The binder covers a surface of a SnoaL-like protein from Actinomycetes made of β-strands and their adjoining loops, where valines and aromatic rings lie among charged side chains, many of them arginines.

Target sequence: MNQPTHSVTDRALGAEIAYAIAAQDAEALRRVLSTPVTFRAVTPRRFWDAETAVGAVDIILGTWFGPDKQVTEMTSLATDSVGDVKKVSYRLSVELESGPSVIEQVIYYAETDGQITDLRLVCSGFRPS

Starting design, a helical minibinder of 69 residues: QKKKVEDLSPEEALDALMVVYSRGPDDEDWERIADEFFEAYQDGDKEKVYKLLRAAMKANGYTLDDLLQ

In silico complex, binder last:
């Protein structure tokens, strides 16, 4: 029996946080983030920071991907490492009231004991698709 | 021969900057540099991307070898 050796996404925390964001799943996000956490993000012309998993989830799902927005698909996902820093990038299709949009995010993170302890995110902002 | 900042792709430059972010002191100057950097990155302004990366490296004492191991 040959099992695929491509299991890159089934254990990486970067893939898990990307899927949690794409599912707009607050409990999944809280599980992968530690408290305390260093959460820092840059969206077009705006900085965001939080020091707890709850605070980070409030930003991600309360503001960026709030109840008025629906993530409909994750169209790309890639994981990587830059030295000892872990990286995940993804592209989401999102239905806004103004119409269909895309957004791209790249996360650089560190982890301890199966949770993310330091997370730095850059974000494209929503663009019409 | 050592790589120069100008040899980096825009994505490699973003990686390098974000490693500075992850390892350096958390001060107000890097937040301003990161904001300007990401704007230049989105605009495809390579010259500004490289200028900002060099500034971040100098302010924090990093070489490319330190960042892109």
């Amino acid at each position: 029996m040959n099992q695929p050796t491509h299991s890159v996404t089934d254990r990486a925390l970067g893939a898990e946080i990307a899927y949690a964001i794409a599912a707009q799943d607050a409990e999944a996000l809280r599980r992968v983030l530690s408290t305390p956490v260093t959460f820092r993000a840059v969206t077009p012309r705006r900085f965001w920071d939080a020091e707890t998993a709850v605070g980070a989830v409030d930003i991600i799902l309360g503001t960026w991907f709030g109840p008025d927005k629906q993530v409909t698909e994750m169209t790309s996902l890639a994981t990587d490492s830059v030295g000892d820093v872990k990286k995940v990038s993804y592209r989401l299709s999102v239905e806004l009231e103004s119409g269909p949009s895309v957004i791209e995010q790249v996360i650089y993170y560190a982890e301890t004991d199966g949770q993310i302890t330091d997370l730095r995110l850059v974000c494209s902002g929503f663009r019409p698709s | 021969q050592k790589k120069k900042v100008e040899d980096l792709s825009p994505e490699e430059a973003l990686d390098a900057l974000m490693v500075v972010y992850s390892r350096g002191p958390d001060d107000e100057d890097w937040e301003r540099i990161a904001d300007e950097f990401f704007e230049a990155y989105q605009d495809g302004d390579k010259e500004k991307v490289y200028k900002l990366l060099r500034a971040a490296m100098k302010a924090n004492g990093y070489t490319l070898d330190d960042l892109l191991q």

Every statement about binding derives from the score of a predicted interface, so structures and outcomes alike are computed rather than measured. Edits are always to the binder, and each step starts from and is compared with the best design so far.

## Step 1: Tyr21 and Leu67

Glutamate goes in place of both Tyr21, which makes a backbone hydrogen bond with target Arg120, and Leu67, which grazes target Val82. The pair is predicted to be severely damaging and is dropped. No reliable binding pose emerges, so contacts cannot explain the loss.

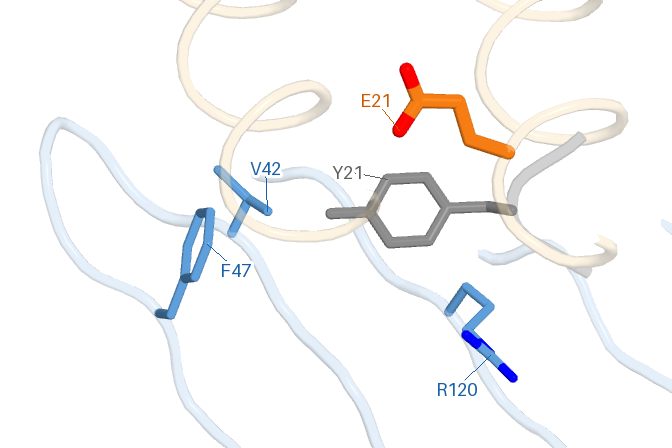
Glutamate (orange) in place of Tyr21 (gray), overlaid on the earlier pose, with target Val42, Phe47 and Arg120 (blue). The close-ups each come from a single predicted structure, whose polar contacts are dashed; a bond that most other predictions lack is treated as absent in the text.

## Step 2: Met18, Tyr21 and Arg23

The first helix takes aspartate in place of Met18, leucine in place of Tyr21 and histidine in place of Arg23. Met18 rests against target Tyr108, Arg120 and Val122, Tyr21 bonds to that arginine, and Arg23 brushes target Asp84. The modelled interface deteriorates sharply, and the edits are discarded. The binder's placement becomes uncertain, perhaps because aspartate brings charge to a largely hydrophobic contact.

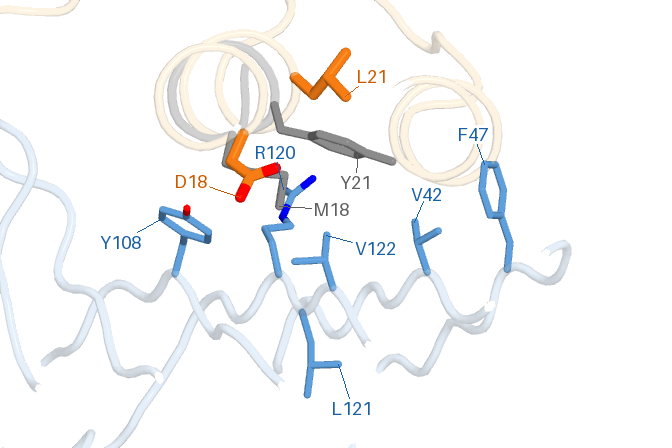
Aspartate in place of Met18 and leucine in place of Tyr21, overlaid on the earlier pose, with target Tyr108, Arg120 and Val122.

## Step 3: Tyr21, Asp26 and Leu67

Leucine in place of Tyr21, beside target Arg120, now comes with glutamate in place of Asp26 and asparagine in place of Leu67. Asp26 has no lasting target contact, and Leu67 skims target Val82. The variant is far inferior by the score and is set aside. It has no dependable pose. Every variant so far loses Tyr21, which hints at a role for it without isolating one.

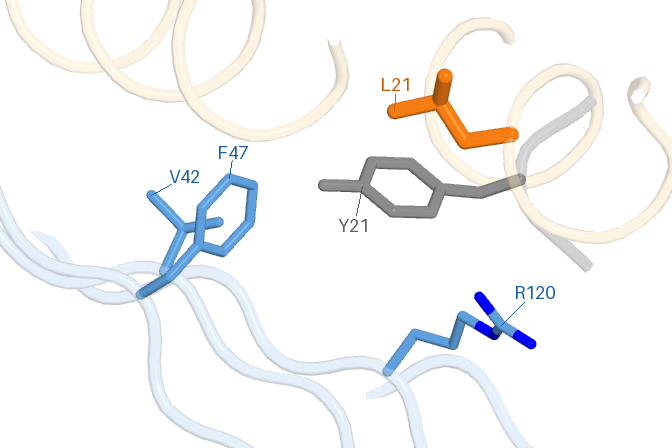
Leucine in place of Tyr21, with target Val42, Phe47 and Arg120.

## Step 4: Val19, Arg23 and Trp30

This step puts tryptophan in place of Val19, lysine in place of Arg23 and serine in place of Trp30. Val19 sits against target Val82 and Val85, Arg23 brushes target Asp84, and Trp30 has no consistent partner. The combination is expected to reduce affinity greatly and is not kept. The pose is unresolved; tryptophan may be too bulky for the space beside the valines.

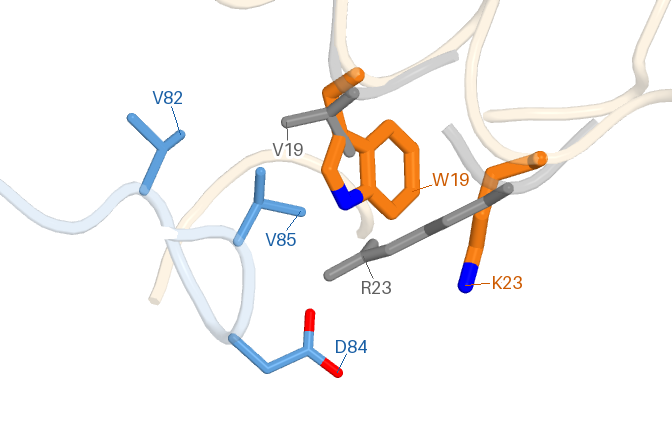
Tryptophan in place of Val19 and lysine in place of Arg23, overlaid on the earlier pose, with target Val82, Asp84 and Val85.

## Step 5: Met18 and Asp35

Glycine goes in place of Met18, which touches target Tyr108, Arg120 and Val122, and glutamate in place of Asp35, which lies against target Phe47. The edits are predicted to be highly damaging and are dropped. No trustworthy pose results. Glycine plausibly both removes packing and loosens the first helix.

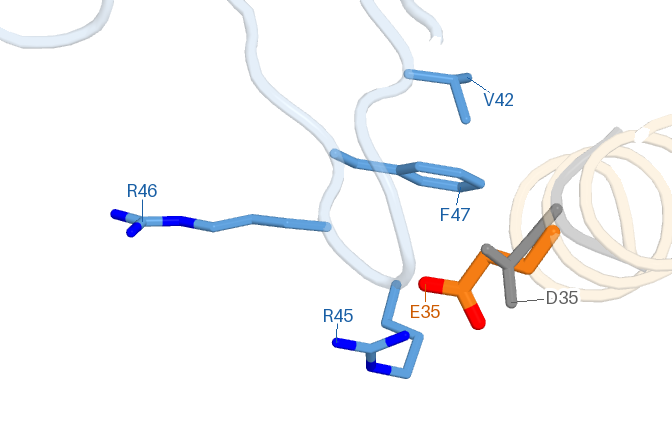
Glutamate in place of Asp35, overlaid on the earlier pose, with target Val42, Arg45, Arg46 and Phe47.

## Step 6: Glu11, Arg32 and Asp35

The binder receives asparagine in place of both Glu11 and Asp35, and tyrosine in place of Arg32. Glu11 forms a salt bridge with target Lys87, Asp35 meets target Phe47, and Arg32 has no regular contact. The set is predicted to be tolerated, but brings no gain and is not adopted. None of the new residues holds a contact, while binder Trp30 reaches target Arg40 and binder Glu31 nears the like-charged target Asp49. The lost contacts seem dispensable or compensated.

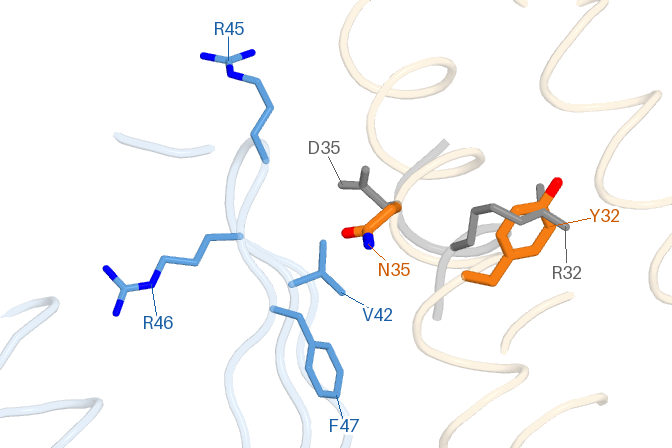
Asparagine in place of Asp35 and tyrosine in place of Arg32, with target Val42, Arg45, Arg46 and Phe47.

## Step 7: Met18 and Arg32

Phenylalanine goes in place of Met18, against target Tyr108, Arg120 and Val122, and tryptophan in place of the uninvolved Arg32. By the score the result is far inferior, so the starting design stays. The binder cannot be placed reliably. Aspartate, glycine and phenylalanine at position 18 all accompany large losses, suggesting a need for a flexible hydrophobic chain, though none is tested alone.

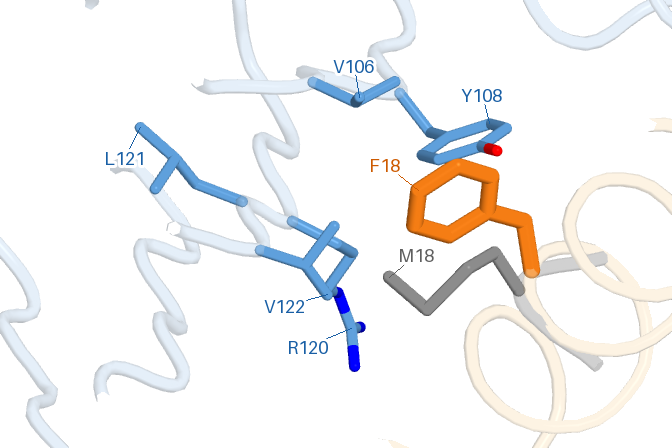
Phenylalanine in place of Met18, overlaid on the earlier pose, with target Tyr108, Arg120 and Val122.

## Step 8: Glu31 and Gln69

The edits are arginine in place of Glu31, which leans on target Phe47, and leucine in place of Gln69, which grazes target Gly83. Predicted affinity is about unchanged, and neither is retained. Arg31 keeps the Phe47 contact and pairs with target Asp49, Leu69 brushes target Val82, and binder Trp30 meets target Arg40. The new salt bridge may only repay the cost of shedding water.

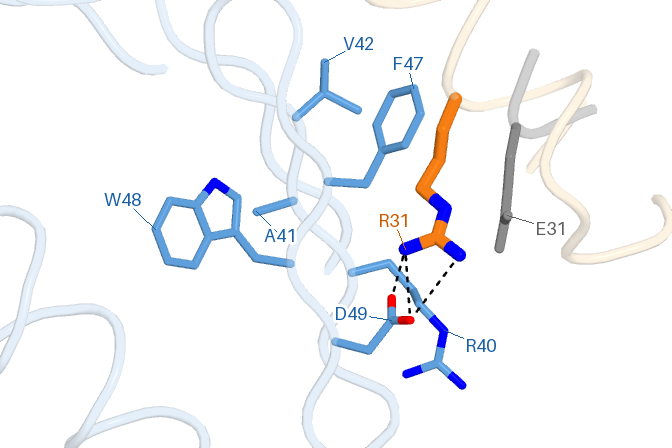
Arginine in place of Glu31, with target Arg40, Phe47 and Asp49.

## Step 9: Leu14 and Asp35

Phenylalanine in place of Leu14, which contacts target Val122, accompanies asparagine in place of Asp35, next to target Phe47. The modelled interface deteriorates, and the pair is dropped. The pose is uncertain. Since Asn35 is tolerated in step 6, the larger ring at position 14 is the likelier cause.

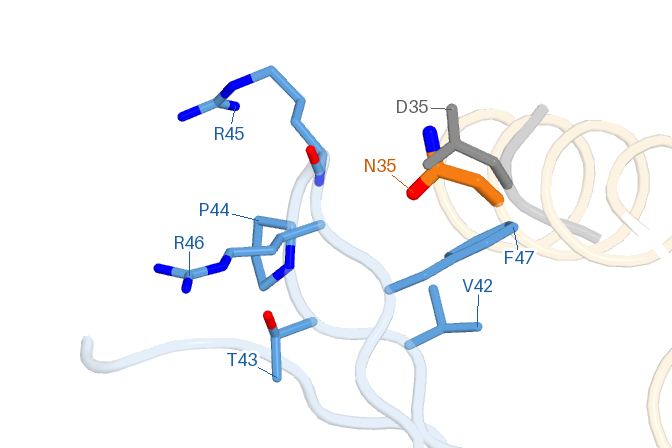
Asparagine in place of Asp35, overlaid on the earlier pose, with target Val42, Arg45, Arg46 and Phe47.

## Step 10: Arg23 and Phe38

Lysine goes in place of Arg23, at the edge of target Asp84, and asparagine in place of Phe38, a second-helix residue resting on target Val122. Together they are expected to enhance affinity greatly, and both are carried forward. Asn38 fits against target Val42 and Val122 and hydrogen bonds to the backbone of target Cys123, while Lys23 has no stable contact. Binder Leu14 gains target Tyr108, Trp30 gains target Arg40, and Glu31 approaches target Asp49. An amide satisfying a strand's backbone is a plausible source of the gain, although the edits are not separated.

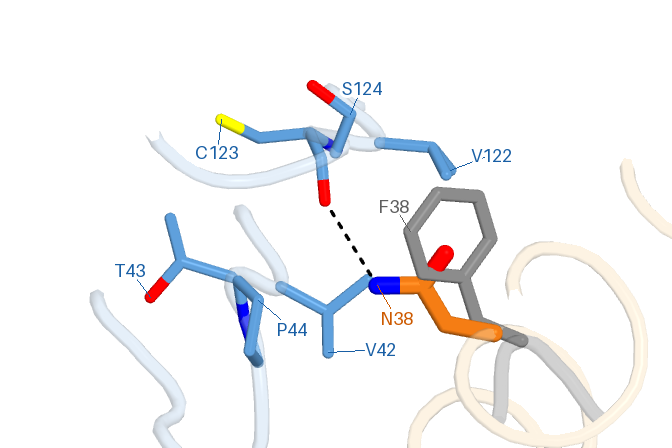
Asparagine in place of Phe38, with target Val42, Val122 and Cys123.

## Step 11: Asp27 and Gln42

This variant has tyrosine in place of Asp27, a loop residue salt-bridged to target Arg40, and histidine in place of Gln42, which touches target Ser124 and hydrogen bonds to target Arg127. It is predicted to be severely damaging and is discarded. Tyr27 finds no partner, while His42 keeps Ser124 and makes a backbone hydrogen bond with Arg127. Binder Val19 loses target Val85. Losing the Arg40 bridge may outweigh new contacts from binder Leu14 to target Val106 and from binder Asp43 to Arg127.

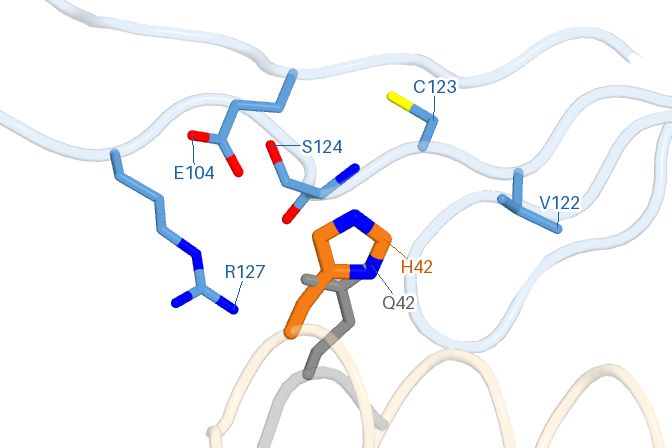
Histidine in place of Gln42, with target Ser124 and Arg127.

## Step 12: Glu11 and Leu14

The first helix takes phenylalanine in place of Glu11, the partner of target Lys87, and proline in place of Leu14, which lies on target Tyr108. A steep reduction in affinity is expected, and the edits are dropped. No clear pose remains. Because step 6 tolerates losing Glu11, suspicion falls on the helix-breaking proline.

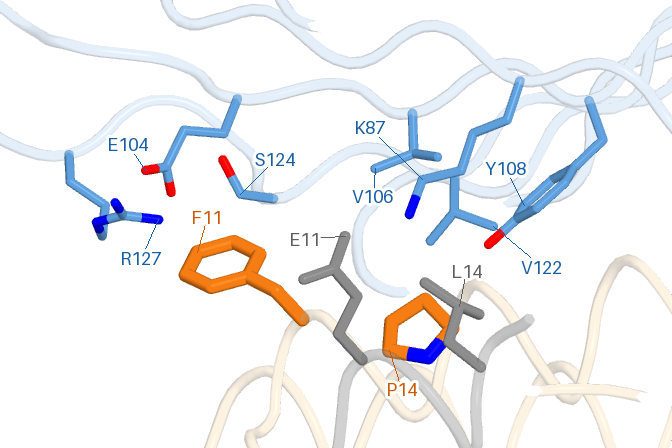
Proline in place of Leu14 and phenylalanine in place of Glu11, with target Lys87, Tyr108 and Val122.

## Step 13: Trp30, Leu68 and Gln69

Tyrosine goes in place of both Trp30 and Gln69, and glutamine in place of Leu68. Trp30 rests on target Arg40, while Leu68 and Gln69 only skim target Val82 and Gly83, respectively. The modelled interface improves, and all three are kept. Tyr30 contacts target Arg40, Phe47 and Arg120, Tyr69 covers Val82 and Gly83, and Gln68 stays free. These broader ring contacts may outweigh the packing that binder Met18 loses with target Arg120 and Val122, and binder Asp15 with target Lys87.

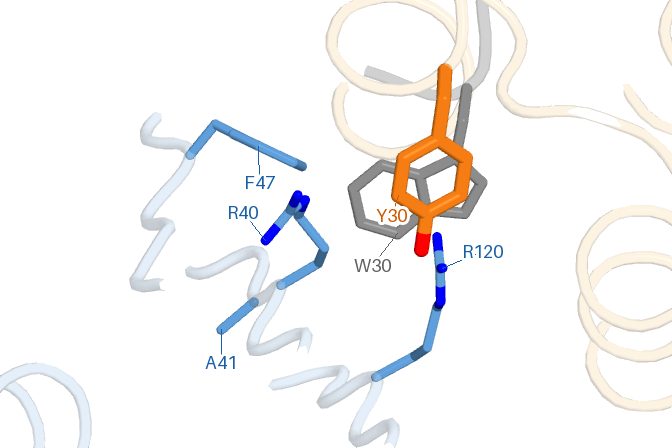
Tyrosine in place of Trp30, with target Arg40, Phe47 and Arg120.

## Step 14: Glu11 and Glu31

Arginine goes in place of Glu11, which pairs with target Lys87, and tryptophan in place of Glu31, which touches target Phe47. The result is much inferior by the score and is not kept. Arg11 hydrogen bonds to target Ser89 but sits near the positive Lys87. Trp31 lies on target Arg40 and Phe47, and binder Tyr30 loses target Arg120. Repulsion or a disturbed Tyr30 could explain the loss, despite added contacts from binder Asp15, Met18 and Asn38.

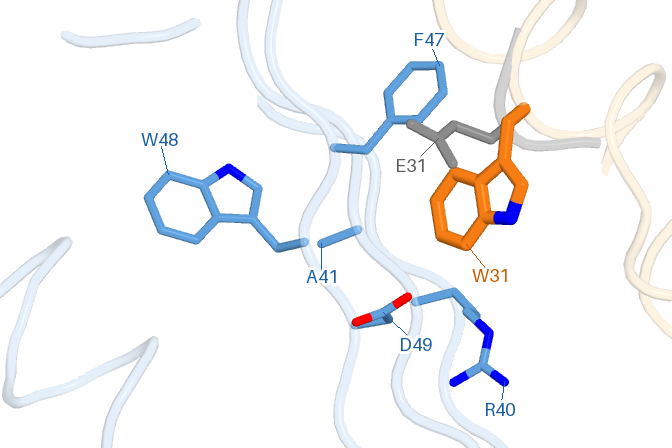
Tryptophan in place of Glu31, with target Arg40, Phe47 and Asp49.

## Step 15: Ser22 and Asp35

The edits are isoleucine in place of Ser22, which grazes target Val85, and leucine in place of Asp35, now only lightly touching target Val42, Thr43, Arg45 and Arg46. They are predicted to be advantageous and are carried forward. Ile22 nestles against target Val85, Tyr108, Tyr109 and Arg120, and Leu35 against target Val42, Arg45, Arg46 and Phe47. Binder Met18 regains Arg120, Val19 meets Val85, and Lys23 pairs with target Asp84, though Leu14 leaves target Val122. Both hydrophobic chains probably fill space that the polar residues left open.

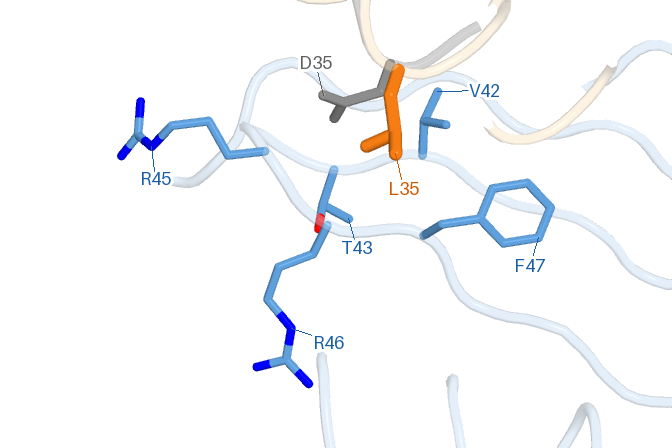
Leucine in place of Asp35, with target Val42, Arg45, Arg46 and Phe47.

## Step 16: Val19, Tyr21 and Val49

Alanine goes in place of both Val19 and Tyr21, and methionine in place of Val49. Val19 sits on target Val82 and Val85, Tyr21 now just brushes target Arg120, and Val49, in the third helix, has no regular contact. The set is expected to reduce affinity and is dropped. Ala19 scarcely reaches the valines, the other two positions show unchanged contacts, and binder Tyr69 loses target Val82 and Gly83. Thinner packing around Val82 is the likely reason.

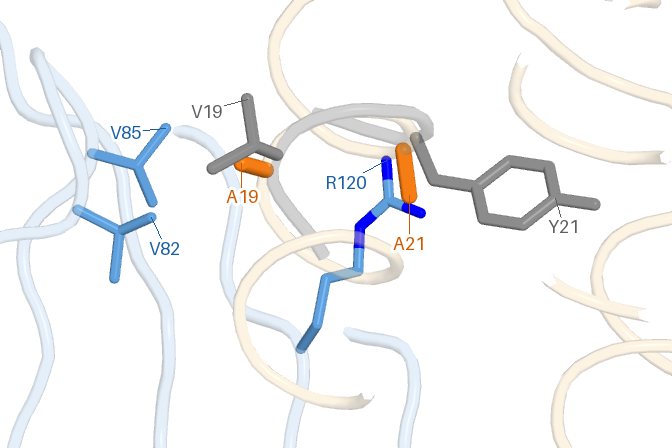
Alanine in place of Val19 and Tyr21, with target Val82, Val85 and Arg120.

## What the target wants

The best design overall combines the edits of steps 10, 13 and 15. It is far superior to the start by the score, and its interface is predicted with confidence.

Final sequence: QKKKVEDLSPEEALDALMVVYIKGPDDEDYERIALEFNEAYQDGDKEKVYKLLRAAMKANGYTLDDLQY

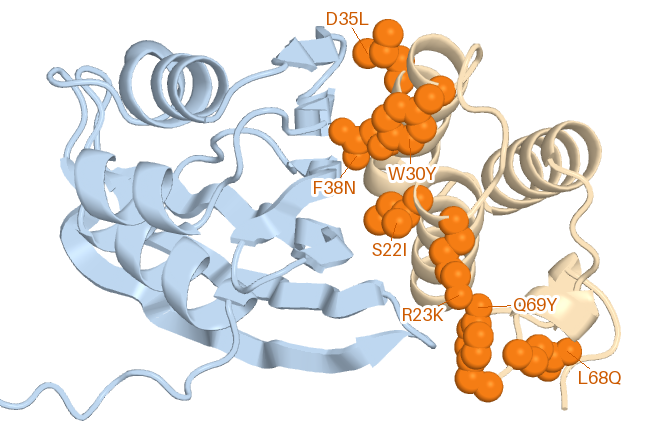
The final complex, with the target pale blue, the binder pale orange and side chains that differ from the start as orange spheres.

The predictions favor medium-sized hydrophobic chains at binder positions 14, 18, 19 and 22, covering target Val82, Val85, Tyr108 and Arg120. On the second helix they favor tyrosine at 30 and leucine at 35 around target Phe47, and asparagine at 38 to bond with the backbone of target Cys123. A terminal tyrosine covers target Val82 and Gly83.

Polar partners complete the modelled interface: binder Glu11 and Asp15 for target Lys87, Lys23 for target Asp84, Asp27 for target Arg40 and Arg120, and Gln42 for target Arg127.

The predictions disfavor variants with proline or phenylalanine at 14, aspartate, glycine or phenylalanine at 18, tryptophan or alanine at 19, a positive charge at 11, or the loss of Tyr21 or Asp27. Because every step combines edits, each single-position preference remains an inference.